# Mutations in a nanobody directed at a KTSC domain-containing protein

The target was a KTSC domain-containing protein from Methanobrevibacter arboriphilus.

Target sequence: MDRVPVNSKDLASVGYDPITQTLEVELLNKKIYHFYGVSNADHEDLLSADSHGTYFSKYIKEKYPYKKL

Starting nanobody, numbered sequentially along the chain: QVQLVESGGGLVQAGGSLRLSCAASGFTSSYVHLAWFRRAPGKEREFVAAISGVYDTTYYTDSVKGRFTISRDHAKNTVSLQMNSLRPEDTAVYYCARFLSLRYYGSESNVKYWGQGTRVTVSA

Computed backbone of the complex, before any changes:
């Protein structure tokens, strides 16, 4: 999955597949996670947010099931 | 410094067209959600149109659907509102806005930054 770099203290890059609704998140420690059932709106809001890390922690991390890769 | 600067307002006869433009600068993200709101004399500011930051998904209030088109130039970081088939009830000050969440795109409380506004007057 292609990822775009983000300017964040927690996240290094973010990718999204709208067909599978899978959000891929690379952390600064290089660990990669897949979050499932993530809406297009949550993906866009994450990238639009003033703080990517705050948005991720508040609206993604605790809301969606995930798998560490 | 975040800035939103509107232009393109003016006087036009009913049935005419105008194109509004908003230059956005000073944002840390290139994916910001942008919108147009308007305030008619004696009325509250109301949502007109929005465009999402990543996919350019567009949203419109019912009274402007089919007549107004919001578009974005990502290279210039500008948003435009093409207004066709204008009516006297479209008379308002039009504001460019940066909003935070797509779930609340029509809500003023979801707007973080406003432009100064540009006046549109539609004469009968």
């Amino acid at each position: 999955m292609d990822r775009v770099p983000v300017n964040s203290k927690d996240l290094a890059s973010v990718g999204y597949d709208p067909i599978t609704q899978t959000l891929e998140v690379e952390l600064l420690n290089k660990k990669i996670y897949h979050f499932y059932g993530v809406s297009n709106a949550d993906h866009e809001d994450l990238l639009s947010a003033d703080s990517h890390g705050t948005y991720f922690s508040k609206y993604i991390k605790e809301k969606y099931p995930y798998k560490k890769l | 410094q975040v800035q939103l600067v509107e232009s393109g307002g003016g006087l036009v006869q009913a049935g005419g067209s105008l194109r509004l433009s908003c230059a956005a600068s000073g944002f840390t993200s290139s994916y910001v959600h942008l919108a147009w709101f308007r305030r008619a004399p004696g009325k509250e500011r109301e949502f007109v149109a929005a465009i999402s930051g990543v996919y350019d998904t567009t949203y419109y209030t019912d009274s402007v659907k089919g007549r107004f088109t919001i578009s974005r130039d990502h290279a210039k970081n500008t948003v435009s509102l093409q207004m066709n088939s204008l009516r006297p009830e479209d008379t308002a000050v039009y504001y460019c806005a940066r909003f935070l969440s797509l779930r609340y795109y029509g809500s003023e409380s979801n707007v973080k930054y406003w432009g100064q506004g540009t006046r549109v007057t539609v004469s009968a």

All structures and changes in binding were computed predictions, and none was measured experimentally.

## CDR3 and CDR1 around target Asp45

Candidate 1 carried Ser101Arg in the binder's CDR3, where serine had hydrogen-bonded to target Asp45. The mutation was predicted to boost binding, and this design became the template, the running best on which further mutations were made. Arginine formed a salt bridge with Asp45 and both packed against and hydrogen-bonded to target Tyr59. Its charge and reach probably outweighed the loss of a salt bridge between binder Arg103 and target Asp42.

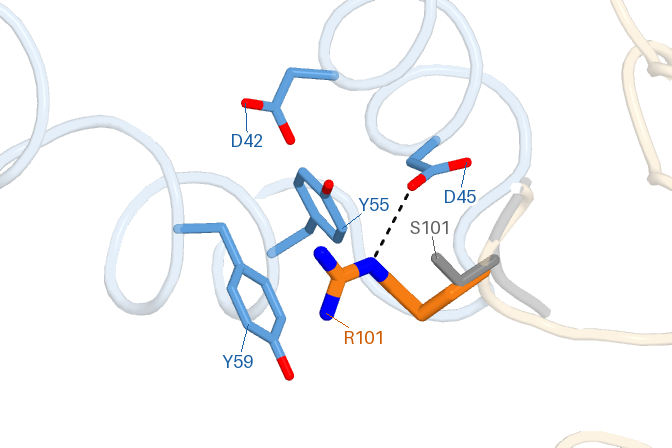
Ser101Arg with target Asp42, Asp45, Tyr55 and Tyr59; the old side chain is gray, the new one orange and target residues blue. Dashes in these pictures mark polar contacts in a single prediction; the text goes by what most predictions agree on, which may be fewer bonds.

Candidate 2 combined His33Asn in CDR1 with Arg101Ser, which removed that arginine. His33 had lain against target Glu44 and Ser48 and hydrogen-bonded to Asp45. By the model, the candidate was far less likely to bind. It could not be placed reliably on the target, perhaps because two partners of Asp45 had changed at once.

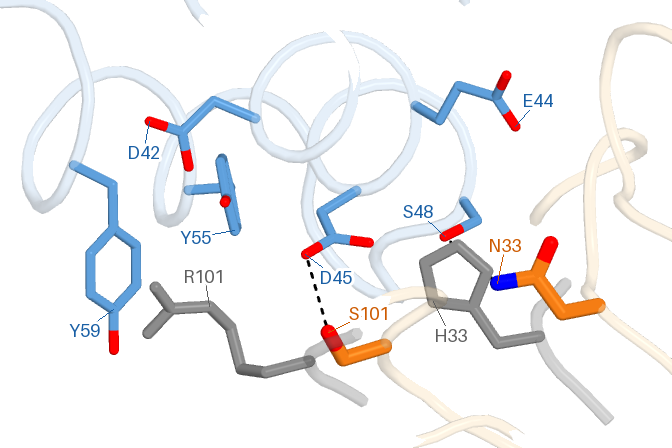
His33Asn and Arg101Ser with target Glu44, Asp45, Ser48 and Tyr59.

Candidate 3 introduced Leu102Lys in CDR3, replacing a leucine that packed against target Ala41 and Glu44 and bonded to Asp45 through its backbone. Predicted affinity was lower. Lysine kept the backbone bond and gained a salt bridge with Glu44 but lost Ala41. The ion pair may not have repaid the cost of stripping water from a charged group.

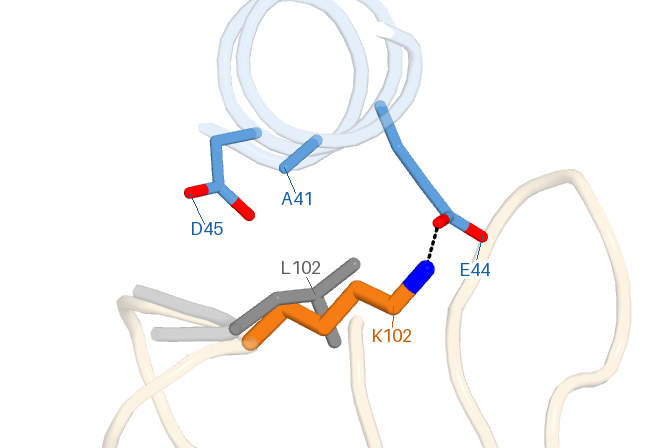
Leu102Lys with target Ala41, Glu44 and Asp45.

## The target surface from Asn40 to Asp50

Candidate 4 paired Tyr31Gly in CDR1 with Tyr55Lys in CDR2. Tyr31 had rested on target Leu47, while binder Tyr55 had packed against target Asn40 and Glu44 and hydrogen-bonded to His43. The pair was predicted to destabilize the complex greatly. Both positions kept their backbone bonds, and Lys55 hydrogen-bonded to Asn40, but their contacts with Leu47 and His43 disappeared. New contacts elsewhere apparently could not replace the two aromatic rings.

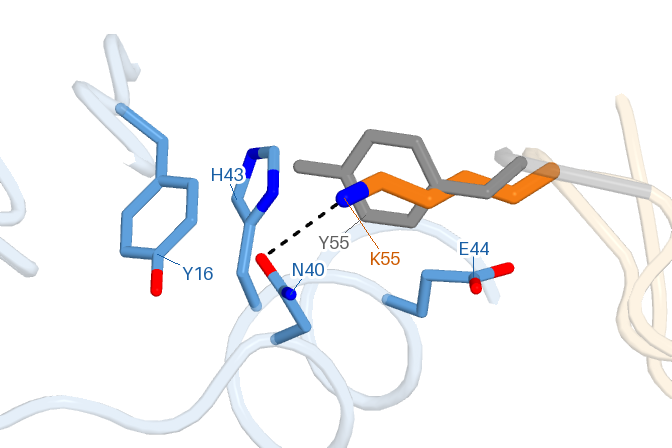
Tyr55Lys with target Tyr16, Asn40, His43 and Glu44.

Candidate 5 carried Arg98Gln and Lys112Arg in CDR3. Both original residues formed salt bridges with target Asp50, and Arg98 also hydrogen-bonded to the side chain and backbone of target Ser48. It scored far below the template. Arg112 preserved its salt bridge, whereas Gln98 made no lasting contact, so removal of Arg98 was the likelier cause, although it was not tested alone.

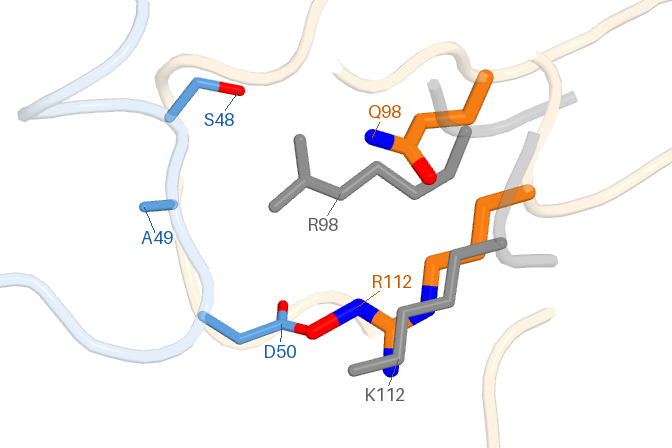
Arg98Gln and Lys112Arg with target Ser48, Ala49 and Asp50.

In candidate 6, Arg101Asn replaced the arginine that engaged target Asp45 and Tyr59. This was predicted to diminish binding. Asparagine only grazed Asp45, which suggested, as the starting serine had, that a short neutral side chain served less well here than a long cationic one.

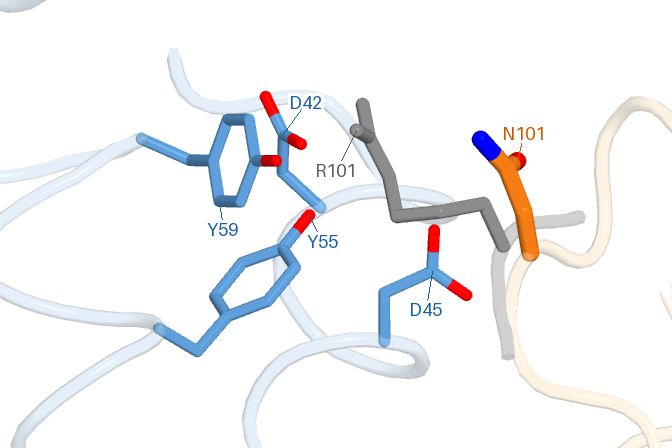
Arg101Asn with target Asp42, Asp45, Tyr55 and Tyr59.

Candidate 7 combined Val32Ile in CDR1 with Val54Tyr in CDR2. Val32 had only brushed target Ser48, while Val54 had packed against target Glu44 and Leu47. Predicted affinity was higher, and both mutations entered the template. Tyr54 kept the valine's contacts and extended to target His43, whereas Ile32 stayed peripheral. Binder Thr28 and Ser29 gained packing against target Asn7 and Ser48, respectively, and binder Tyr31 lost its backbone bond to Ser48. The ring's broader coverage of the helix was a plausible reason, but neither mutation was isolated.

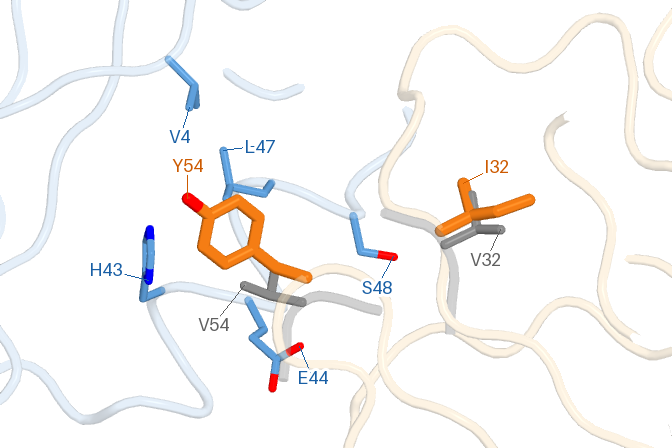
Val54Tyr and Val32Ile with target His43, Glu44, Leu47 and Ser48.

Candidate 8 carried Ile32Gln and His33Ser, changing a marginal neighbor of target Ser48 and the histidine that contacted target Glu44, Asp45 and Ser48. Binding was predicted to diminish sharply. Both new residues merely skimmed Ser48, and binder Arg98 lost a hydrogen bond to it. Together with candidate 2, this pointed to a need for the histidine ring, which can pack and hydrogen-bond at once, though each test included a second mutation.

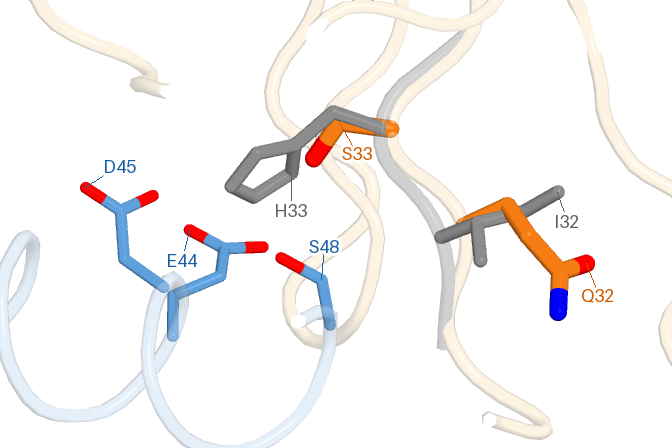
His33Ser and Ile32Gln with target Glu44, Asp45 and Ser48.

## The rim and the loops beside target Glu44 and Leu47

Candidate 9 introduced Phe27Trp at a CDR1 position in faint contact with target Asp50. It scored below the template. Tryptophan was no more engaged, and binder Ser29 lost its packing against target Ser48, so the larger ring may have disturbed the loop.

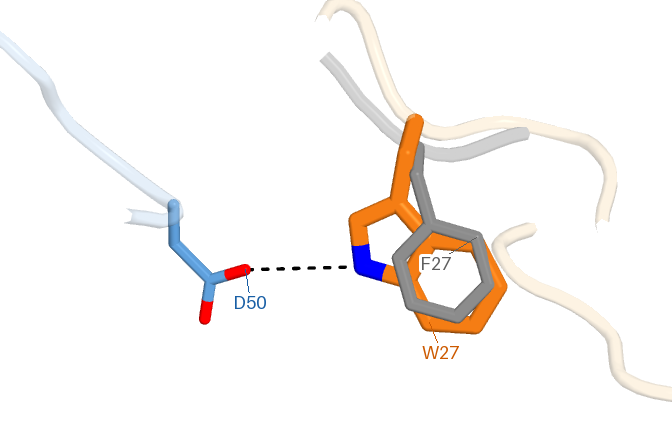
Phe27Trp with target Asp50.

Candidate 10 combined Leu34Arg, Tyr54Ile and Arg101Gly. Leu34 in CDR1 had no persistent target contact, Tyr54 covered target His43, Glu44 and Leu47, and Arg101 paired with target Asp45. Predicted affinity was much lower. Ile54 did not reach His43, Gly101 could not form the salt bridge, and Arg34 found no target partner. Either loss could have contributed, as could a charge at a position that often faces the nanobody core.

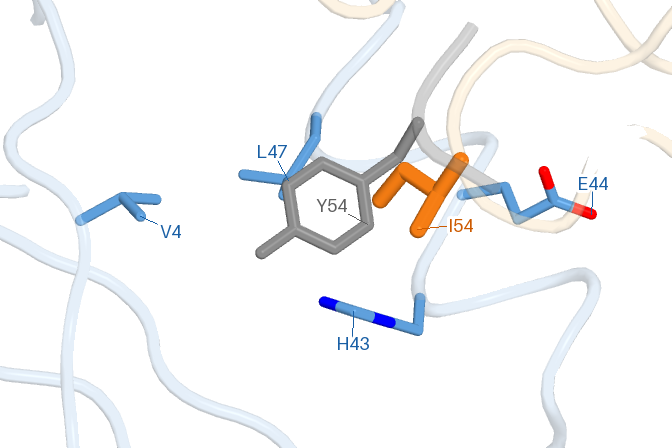
Tyr54Ile with target Val4, His43, Glu44 and Leu47.

In candidate 11, Thr58Pro altered a CDR2 residue that did not engage the target. Predicted affinity was essentially unchanged, and the template was kept. Proline also stayed out of the interface, and the loss of packing between binder Tyr55 and target Asn40 appeared to be tolerated.

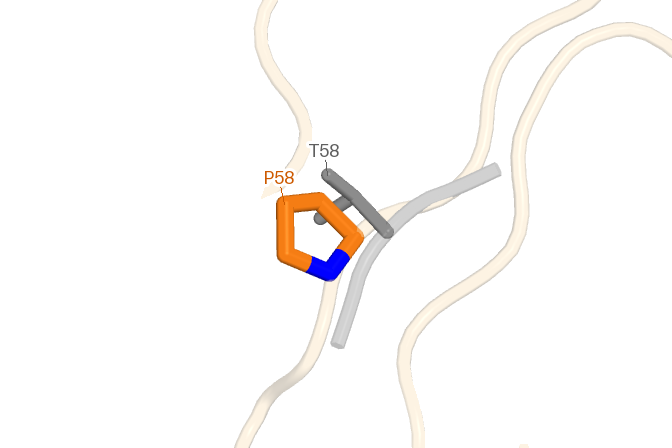
Thr58Pro, with no target residue near enough to be drawn.

Candidate 12 carried Gly106Asp at a CDR3 position without a stable target contact. It scored about level with the template and was not adopted. Aspartate likewise stayed clear, which probably explained why its charge was tolerated despite the acidic binding site.

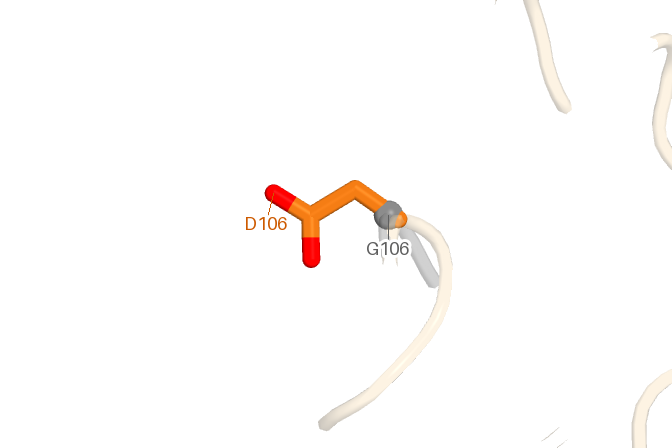
Gly106Asp, with no target residue within drawing range.

Candidate 13 combined Ile32Pro, Tyr54Val and Tyr105Phe. Ile32 lay at the edge of target Ser48, Tyr54 lay on target His43, Glu44 and Leu47, and Tyr105 in CDR3 had no steady target partner. The model rated it less likely to bind. Val54 gave up His43, the other two positions gained nothing, and binder Tyr31 recovered its backbone bond to Ser48. The result fitted a benefit from Tyr54, although proline might also have strained CDR1.

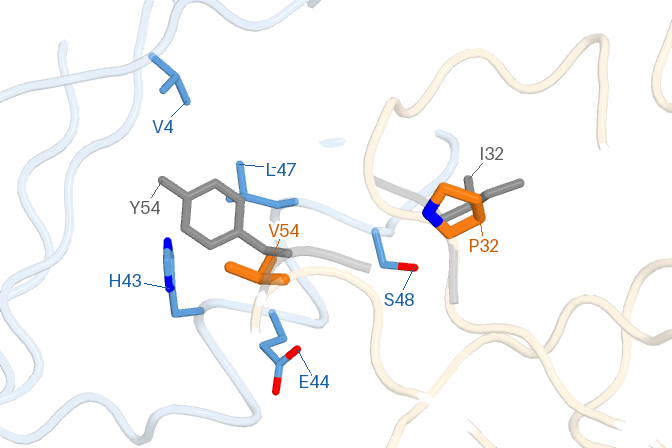
Tyr54Val and Ile32Pro with target His43, Glu44, Leu47 and Ser48.

Candidate 14 carried Gly53Arg in CDR2 and Arg101Lys. The glycine backbone had hydrogen-bonded to target Glu44, and Arg101 had paired with target Asp45. The mutations were predicted to destabilize the complex severely, and no dependable binding arrangement emerged. Crowding at position 53 was one possible cause, and lysine's shorter reach another.

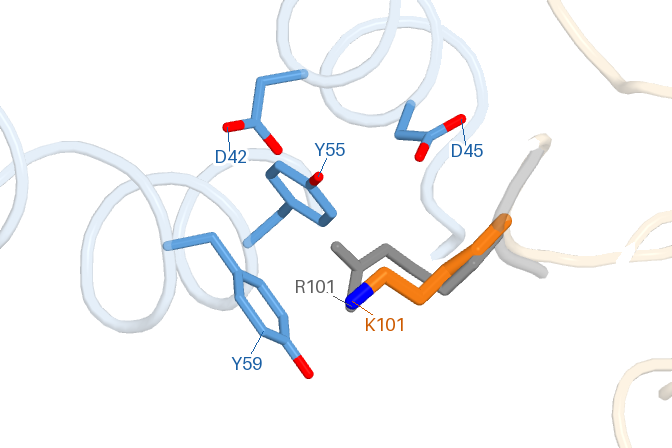
Arg101Lys with target Asp42, Asp45, Tyr55 and Tyr59.

Candidate 15 paired Phe27Ile with Tyr31Arg, replacing CDR1 rings that had grazed target Asp50 and rested on target Leu47, respectively. It scored far below the template. Ile27 lost touch with the target, Arg31 scarcely reached Leu47 and Ser48, and binder Ser29 no longer packed against Ser48. A charged side chain was probably a poor partner for leucine, though the change at position 27 may also have mattered.

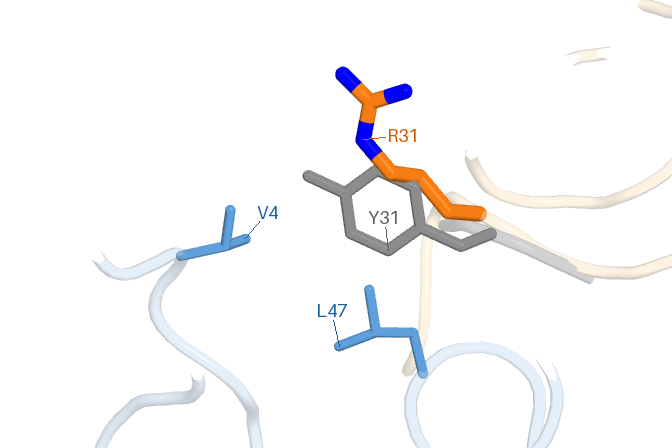
Tyr31Arg with target Val4 and Leu47.

## Binder position 102 and the loop periphery

Candidate 16 introduced Leu102Met, where the current template's leucine contacted target Asp45 through a backbone hydrogen bond. Predicted binding hardly changed, and the template stayed. Methionine kept that bond, and binder Tyr31 regained its backbone bond to target Ser48. Set beside the earlier lysine, this suggested that either hydrophobic side chain would serve.

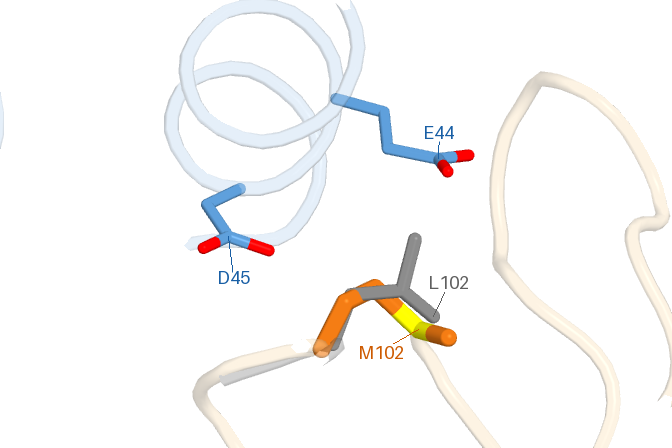
Leu102Met with target Glu44 and Asp45.

Candidate 17 combined Ser30Asp in CDR1 with Leu102Met and Gly106Asp. Of the original residues, only Leu102 had a steady contact, its backbone bond to target Asp45. The combination was predicted to boost binding and became the template. Met102 kept the bond, and neither aspartate engaged the target. Binder Arg101 gained packing against Asp45, Tyr31 regained its backbone bond to target Ser48, and Gly53 lost its bond to target Glu44. Because the other two mutations had been neutral alone, the gain probably arose from Ser30Asp or from the combination, but the contacts did not clearly explain it.

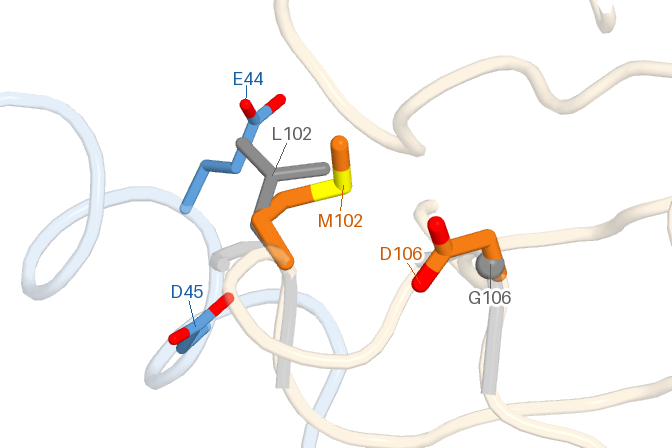
Leu102Met and Gly106Asp with target Glu44 and Asp45.

## The interface as a whole

Candidate 17 was the best design overall, with a predicted affinity far higher than that of the starting nanobody and a confidently modelled interface. It carried Ser30Asp, Val32Ile, Val54Tyr, Ser101Arg, Leu102Met and Gly106Asp.

Final sequence: QVQLVESGGGLVQAGGSLRLSCAASGFTSDYIHLAWFRRAPGKEREFVAAISGYYDTTYYTDSVKGRFTISRDHAKNTVSLQMNSLRPEDTAVYYCARFLRMRYYDSESNVKYWGQGTRVTVSA

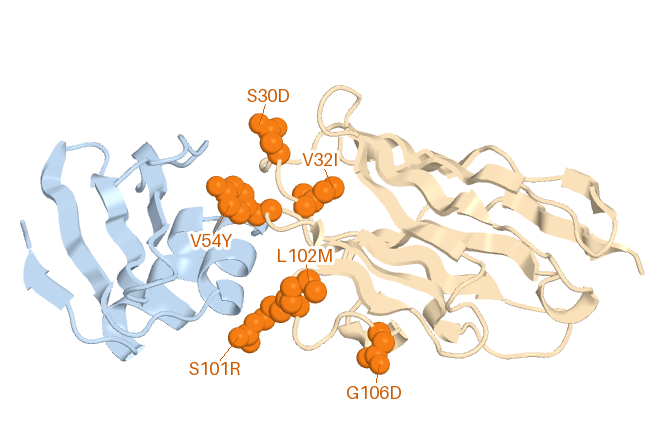
The final complex, with the target pale blue, the binder pale orange and side chains that differ from the start as orange spheres.

The predictions favored a binder that covered the target surface from Asn40 to Ser48 with aromatic rings: Tyr31 on Leu47, Tyr54 across His43, Glu44 and Leu47, and Tyr55 beside Asn40, His43 and Glu44. They favored histidine at binder position 33, facing target Glu44, Asp45 and Ser48. They also favored long cationic side chains at specific target carboxylates, with Arg101 at Asp45 and both Arg98 and Lys112 at Asp50. Binder position 102 suited leucine or methionine.

The predictions disfavored short neutral residues at position 101, tryptophan at 27 and lysine at 102, so positive charge did not help everywhere on this acidic surface. On the less direct evidence of combined mutations, they also argued against replacing binder Tyr31, His33, Gly53, Tyr54, Tyr55 or Arg98.